User: Here are an NlpC/P60 domain-containing protein, the target, and a 71-residue minibinder. How does this starting design sit?

Target: MRPTILDFVGKTWAELPCWELVVAWYAAQGITLRPYTDYWMCGAPSDAGLAEWTPADEPREGDVLAMNLTGRAADHVGICLGGGKFLHSTEYAGVCVEQLERYRRRIMGIYRYTGGKA

Starting design: MTIEESIKELKKLAKEEDDYDIINEKAKELIKKYMESNPESRKYLEVSYLEGEGPELLDNFISILEALLNQ

This is the structural model for those sequences.
Amino acid sequence: MRPTILDFVGKTWAELPCWELVVAWYAAQGITLRPYTDYWMCGAPSDAGLAEWTPADEPREGDVLAMNLTGRAADHVGICLGGGKFLHSTEYAGVCVEQLERYRRRIMGIYRYTGGKA
Amino acid sequence: MTIEESIKELKKLAKEEDDYDIINEKAKELIKKYMESNPESRKYLEVSYLEGEGPELLDNFISILEALLNQ
Repeated sequence: MRPTILDFVGKTWAELPCWELVVAWYAAQGITLRPYTDYWMCGAPSDAGLAEWTPADEPREGDVLAMNLTGRAADHVGICLGGGKFLHSTEYAGVCVEQLERYRRRIMGIYRYTGGKA
Repeated sequence: MTIEESIKELKKLAKEEDDYDIINEKAKELIKKYMESNPESRKYLEVSYLEGEGPELLDNFISILEALLNQ
């Protein structure tokens, strides 16, 4: 099943933090993702992360954005929607849709799920 | 106001105004009226309406309304 932003927008950060939003997006498609720390370390994939996620140059729907929102730590994630847009959960706005261009300097990498089927 | 007219007004606001504080104020006024006329939309819009800030807020509202139009 293909998720829509209407399944998620309007939820609070407390209900659905940033990685849990990505998990829910993939769960809607029948894919169970592991906890954040299994895949990601300091905004980059761990060894286990590289087994299931591959770096991408061009954003596609479903890609994970590794982000450094505050300039202090690369510990935030979002999910690409296509059309230059992405979905993420923030403490202030909850689950919301934003434009990649506004966050260009805060995006540390784009990663595409392969599930180990590279 | 129809959802199409609301989307058009939000996009017009993005083109005609340079001050993001003014953009956000006017966008929230429009979204408040939209939610009053369309109570079921609150579950998608209300958190951003109450808590949202910055230049990104208008884009979020437009994206949500476009998704509602297309459901």

Reply: All structures and binding effects here are computed estimates, untested by experiment. The binder docks mainly through helix 4. Its Ile64, Ala67 and Leu68, with Tyr44 from helix 3, cover a hydrophobic patch formed by the target's Ile5, Leu6 and Val9. Binder Asn60 hydrogen-bonds to the backbone of target Val97, while binder Asp59 and Glu66 form salt bridges with target Arg102 and Lys85, respectively.

User: Taking that as the current lead, is a design with aspartate in place of Lys43 a downgrade?

Reply: Yes, a large predicted downgrade. Lys43, on helix 3, only grazes the target's Val9 and Gly10, yet the variant has no reliable docking position. Reversing the charge may matter, but the contacts don't explain the loss.

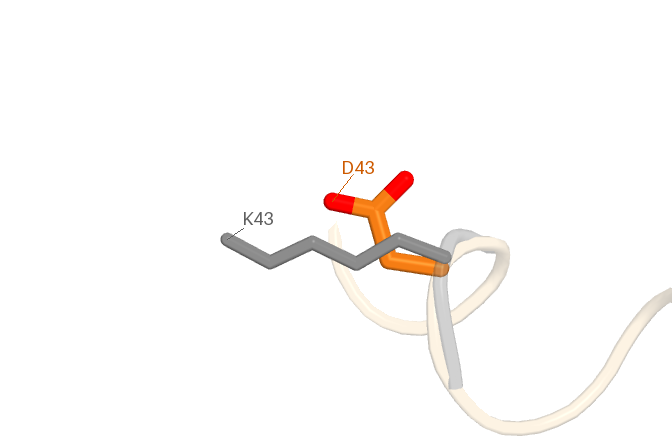
Aspartate in place of Lys43, with no target residue close enough to draw; close-ups show old side chains in gray, new in orange and target residues in blue. Here and below, any dashes link polar atoms that lie close in one sampled model; the text goes by what most predictions agree on, which may be fewer bonds.

User: Is glycine in place of Ala67 likely to harm binding?

Reply: Yes, likely very harmful. Alanine's methyl rests against the target's Ile5 and Leu6, and without it no convincing complex emerges. Glycine probably leaves a gap and loosens the helix.

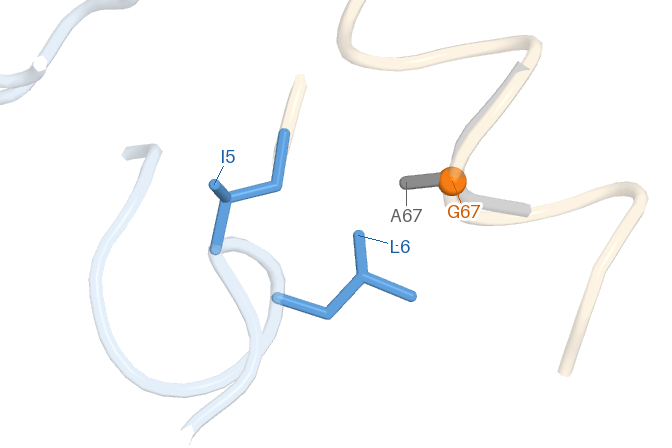
Glycine in place of Ala67, laid onto the earlier pose beside target Ile5 and Leu6.

User: How would you describe the impact of glutamine in place of Ala67?

Reply: Strongly negative, most likely. The binder's placement again becomes uncertain. A long, polar side chain seems ill suited to the snug hydrophobic spot alanine occupies.

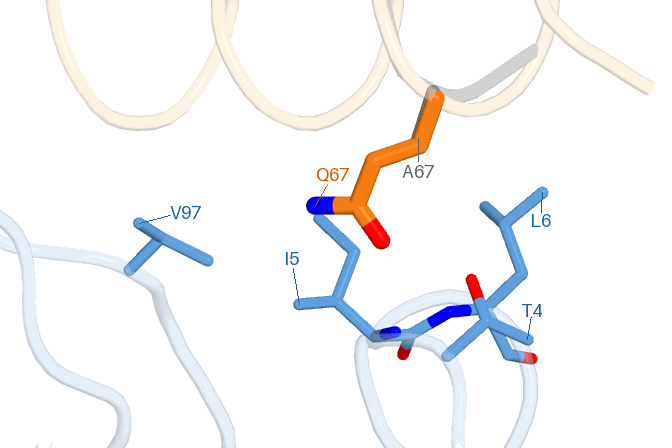
Glutamine in place of Ala67, laid onto the earlier pose near target Ile5, Leu6 and Val97.

User: Does lysine in place of Ser48 make a stronger binder?

Reply: No, it is predicted to be far weaker. Ser48, on helix 3, just brushes the target's Ala93, and the variant finds no dependable fit. There may be too little room for a long, charged residue.

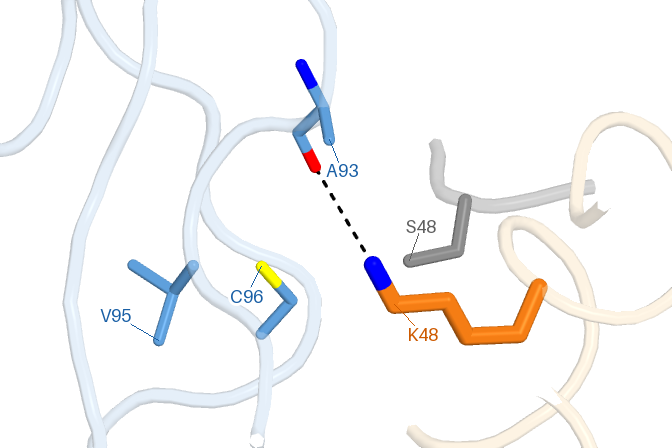
Lysine in place of Ser48, near target Ala93, Val95 and Cys96.

User: Threonine in place of Lys43, together with phenylalanine in place of Ser63, would impair recognition. True?

Reply: True, recognition is predicted to suffer badly. Ser63 hydrogen-bonds to the target's Lys85 and lies against its Val97; the variant has no trustworthy binding position. The ring could crowd that spot, but neither swap can be blamed separately.

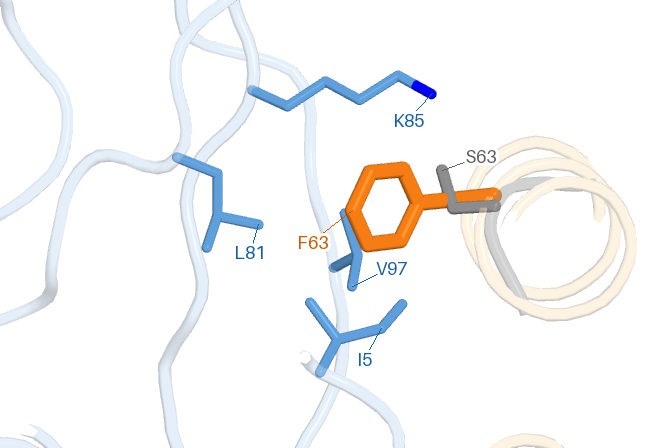
Phenylalanine in place of Ser63, laid onto the earlier pose near target Ile5, Lys85 and Val97.

User: Say we put glutamine in place of Glu56. Gain, loss or no real change?

Reply: A predicted gain, making this the current lead. Glu56, on helix 4, lies against the target's Glu98, Arg102 and Tyr103; glutamine keeps only the Glu98 contact, and the salt bridge from binder Glu66 drops out. Removing a negative charge beside Glu98 plausibly relieves enough repulsion to outweigh that.

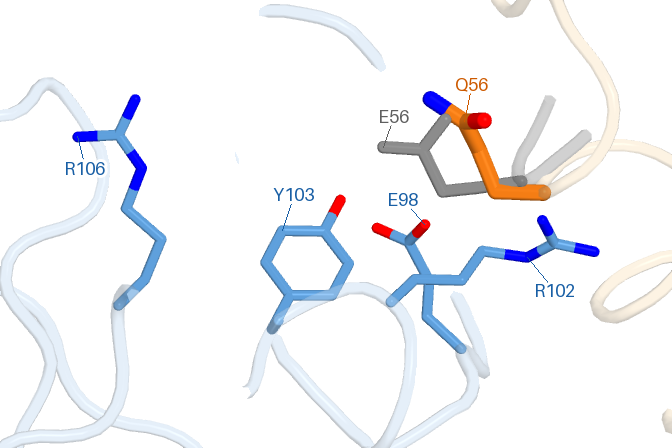
Glutamine in place of Glu56, near target Glu98, Arg102 and Tyr103.

User: Should alanine in place of Val47 count as a downgrade from that lead?

Reply: Yes, a predicted downgrade. Val47, on helix 3, skims the target's Gly10, Thr12, Ala93 and Gly94, while alanine reaches only Gly10 and Ala93. Even light contacts may help fill the interface.

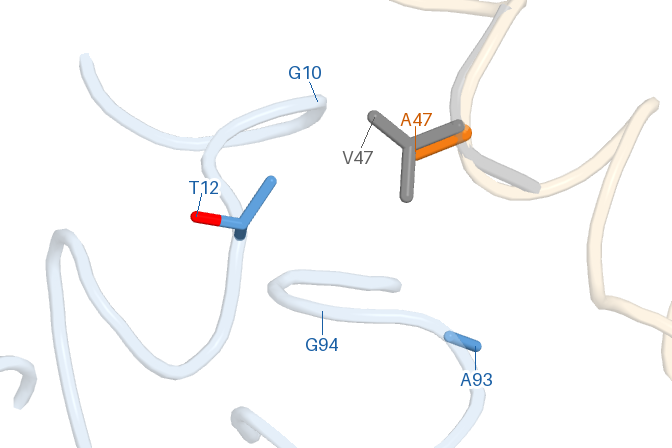
Alanine in place of Val47, near target Gly10, Thr12, Ala93 and Gly94.

User: Is tryptophan in place of Tyr44, plus methionine in place of Ile64, likely to hurt?

Reply: Yes, likely a great deal. Tryptophan keeps tyrosine's contacts with target Leu6 and Val9, and methionine reaches beyond Val9 to Ile5 and Val97. But the binder shifts, and its Gln56, Asp59 and Asn60 lose contact with target Glu98, Gln99 and Cys96. Together, the swaps may pry that end of helix 4 away.

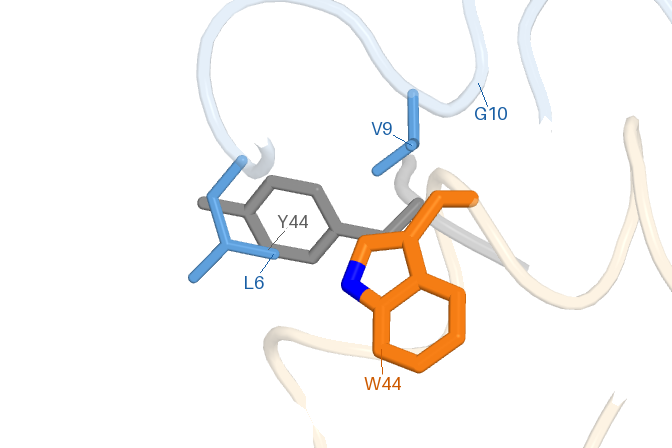
Tryptophan in place of Tyr44, near target Leu6, Val9 and Gly10.

User: What is the impact of phenylalanine in place of Gln56?

Reply: Negative, most likely. The ring leans on the target's Arg102 and Tyr103 but gives up Glu98. A neutral, polar side chain seems a better match for this charged surface.

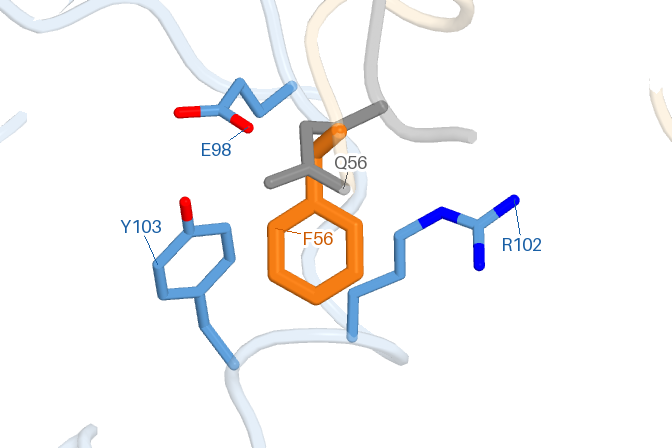
Phenylalanine in place of Gln56, near target Glu98, Arg102 and Tyr103.

User: Is the design with valine in place of Ala67 a stronger binder?

Reply: No, it is expected to be much weaker, with no credible docking arrangement. Valine is hydrophobic like the target's Ile5 and Leu6, so its branched bulk and poorer helix preference are the likelier problems.

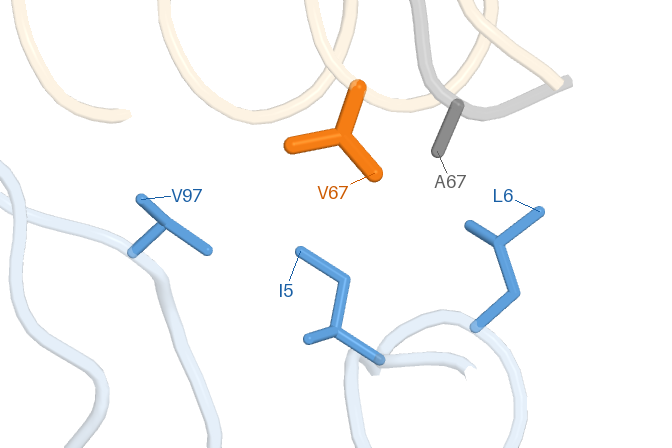
Valine in place of Ala67, near target Ile5, Leu6 and Val97.

User: Tryptophan in place of Tyr44, on its own, would impair recognition. True?

Reply: True, recognition is predicted to decline. Tryptophan stays against target Leu6 and hydrogen-bonds to its backbone, but loses Val9. The drop is smaller than with Met64 alongside, suggesting methionine added to the damage there.

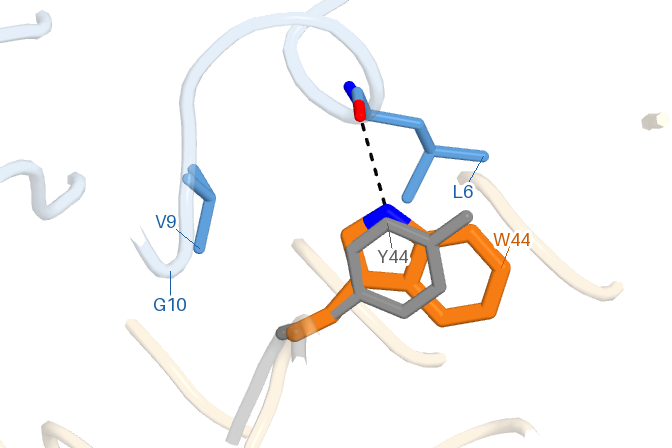
Tryptophan in place of Tyr44, beside target Leu6, Val9 and Gly10.

User: Say we engineer methionine in place of Glu51. Gain, loss or no real change?

Reply: A predicted gain, and this becomes the current lead, keeping Gln56. Glu51, on helix 3, hardly reaches the target's Tyr92 and Ala93, whereas methionine settles against Tyr92. A flexible, nonpolar chain probably suits that aromatic ring better than a carboxylate does.

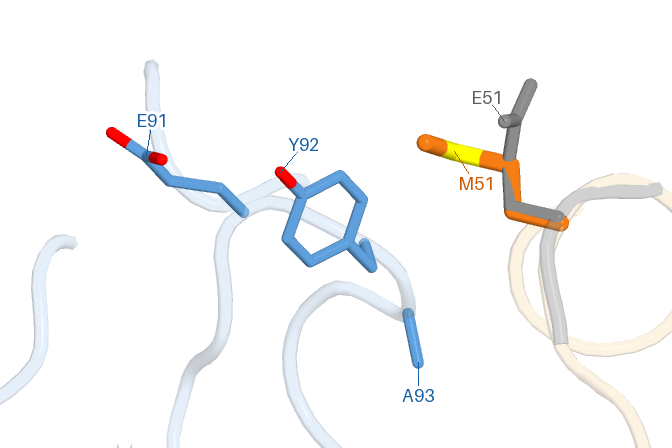
Methionine in place of Glu51, near target Glu91, Tyr92 and Ala93.

User: Is valine in place of Leu58 a downgrade?

Reply: Yes, a predicted downgrade. Neither residue steadily touches the target, yet binder Met51 loses target Tyr92 and binder Asp59 loses target Gln99. Leu58 may support helix 4 and so position the residues that do touch.

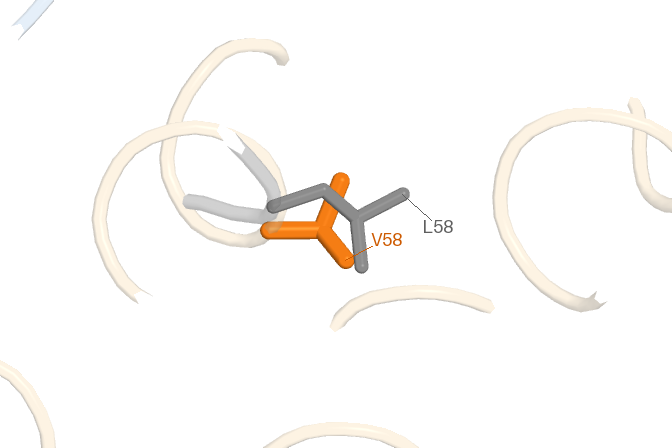
Valine in place of Leu58, with no target residue close enough to draw.

User: Is leucine in place of Gly52, with alanine in place of Ser63, likely to be harmful?

Reply: No, likely beneficial, and both swaps join the current lead. Gly52, in a binder loop, only grazes target Tyr92; leucine nestles against Ala93 and Cys96. Ala63 keeps target Val97 but gives up serine's hydrogen bond to Lys85.

Elsewhere, binder Met51 gains target Ala93, binder Gln56 now hydrogen-bonds to target Glu98 and Tyr103, and binder Val47 eases off target Gly10 and Thr12. Added hydrophobic coverage may help, but the credit can't be divided between the swaps.

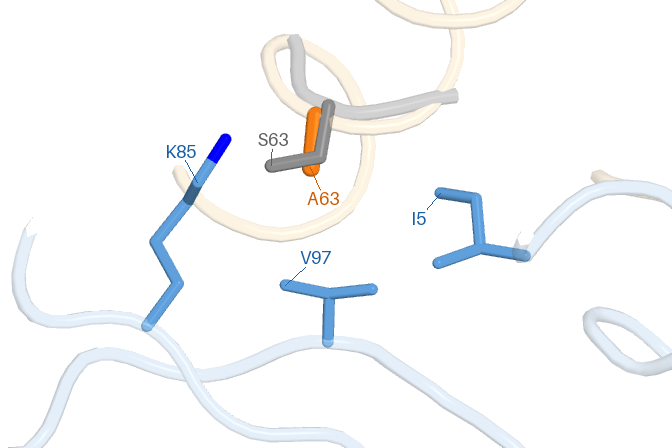
Alanine in place of Ser63, near target Ile5, Lys85 and Val97.

User: How would you describe the impact of arginine in place of Ala67?

Reply: Strongly negative, most likely. The binder docks differently, with arginine leaving target Ile5 and Leu6 to touch Met41 and Cys42 and form a salt bridge with Asp75. Those contacts probably reflect displacement from a site too tight for it.

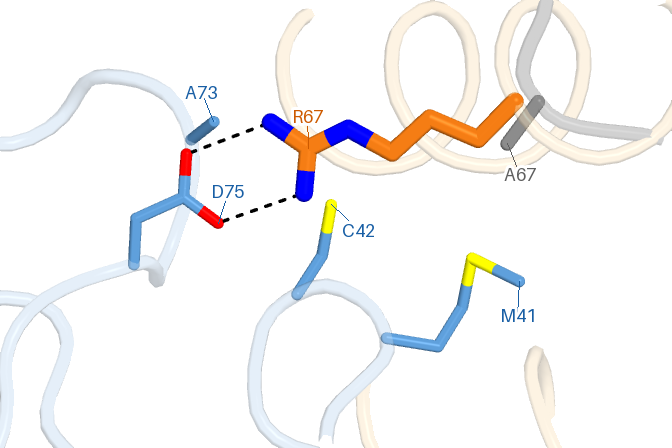
Arginine in place of Ala67, with the old binder laid onto the new pose, near target Met41, Cys42 and Asp75.

User: Does glutamate in place of Tyr44 give a stronger binder?

Reply: No, a weaker one by prediction. Glutamate retains target Val9 but loses Leu6, and brings charge to a hydrophobic patch. Tyrosine seems to span both residues better than either glutamate or tryptophan alone.

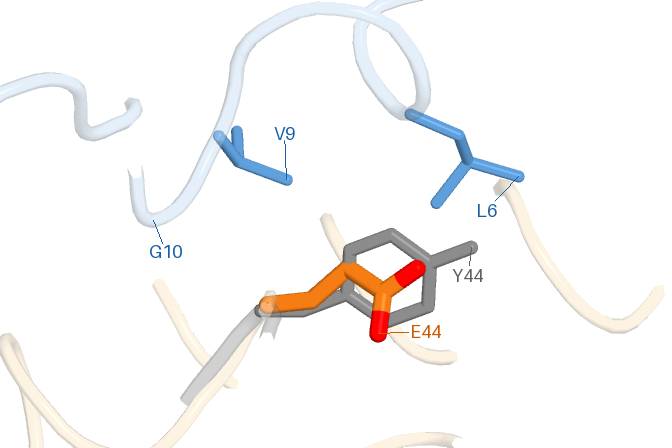
Glutamate in place of Tyr44, near target Leu6, Val9 and Gly10.

User: Alanine in place of Leu68 would impair recognition. True?

Reply: True, and the predicted impairment is severe. Leu68, near the end of helix 4, presses against the target's Leu6, which alanine scarcely reaches. That hydrophobic pairing looks like an anchor.

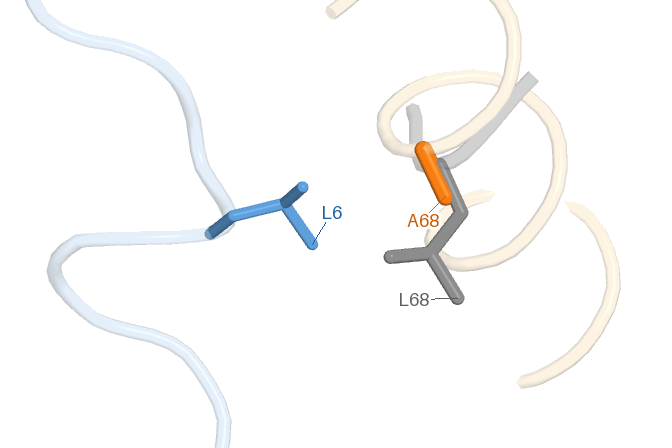
Alanine in place of Leu68, beside target Leu6.

User: Say we put histidine in place of Lys43. Gain, loss or no real change?

Reply: No real change is predicted, so the current lead stays. Histidine brushes target Val9 and Gly10 as lysine does. A full positive charge seems unnecessary here, although aspartate fares badly in the starting design.

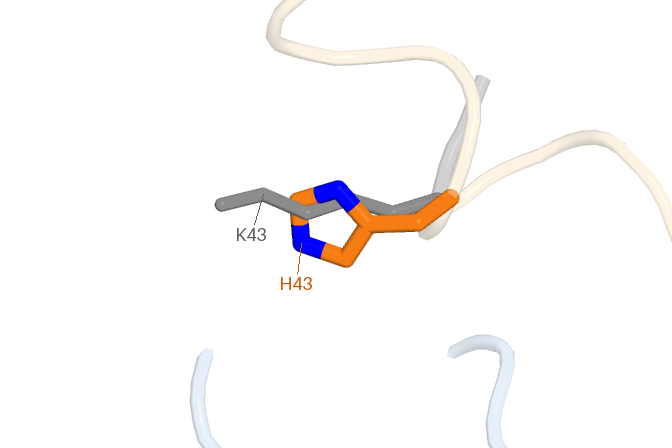
Histidine in place of Lys43, with no target residue close enough to draw.

User: Should leucine in place of Asn60 be considered a downgrade?

Reply: Yes, a large predicted downgrade. Leucine touches target Cys96 and Val97 but cannot make asparagine's hydrogen bond to the Val97 backbone, and binder Leu52 loses Cys96. Covering a backbone polar group without supplying a partner is probably costly.

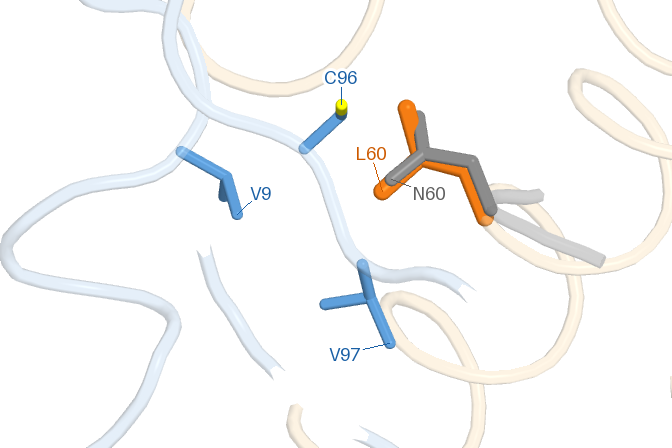
Leucine in place of Asn60, near target Val9, Cys96 and Val97.

User: Which design comes out best overall?

Reply: The one carrying Met51, Leu52, Gln56 and Ala63. It is predicted to bind far better than the start, with a confidently modeled interface that again includes the salt bridge from binder Glu66 to target Lys85.

Final design: MTIEESIKELKKLAKEEDDYDIINEKAKELIKKYMESNPESRKYLEVSYLMLEGPQLLDNFIAILEALLNQ

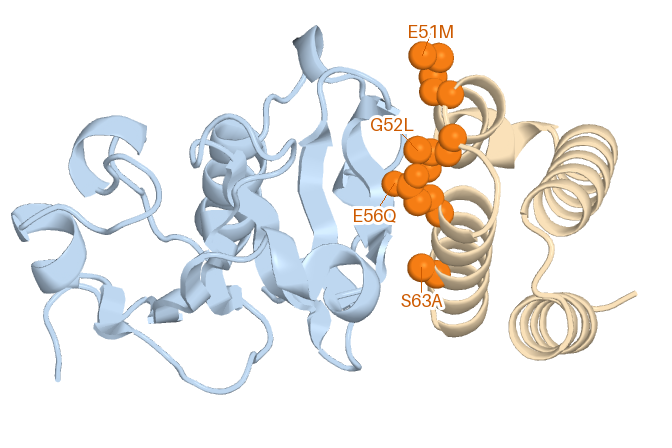
The final complex, with the target pale blue, the binder pale orange and side chains that differ from the start as orange spheres.

User: So what does this target want from a binder?

Reply: The predictions favor a closely fitted hydrophobic cover over the target's Ile5, Leu6 and Val9: tyrosine at binder position 44, alanine at 67 and leucine at 68, with Ile64 alongside. Position 67 looks especially strict, since smaller and larger residues both fare badly.

They also favor nonpolar side chains around the target's Tyr92, Ala93 and Cys96, from binder Val47, Met51 and Leu52, though Leu52 is assessed only together with Ala63. Polar residues should have suitable partners: binder Asn60 for the target's Val97 backbone, and neutral Gln56 for its Glu98 and Tyr103. The salt bridges from binder Asp59 and Glu66 are present, but no swap probes them directly.

The predictions argue against aspartate at binder position 43, lysine at 48, a negative charge or an aromatic ring at 56, and a nonpolar replacement for Asn60. They also discourage shortening Val47, Leu68 or even Leu58, which makes no steady contact with the target.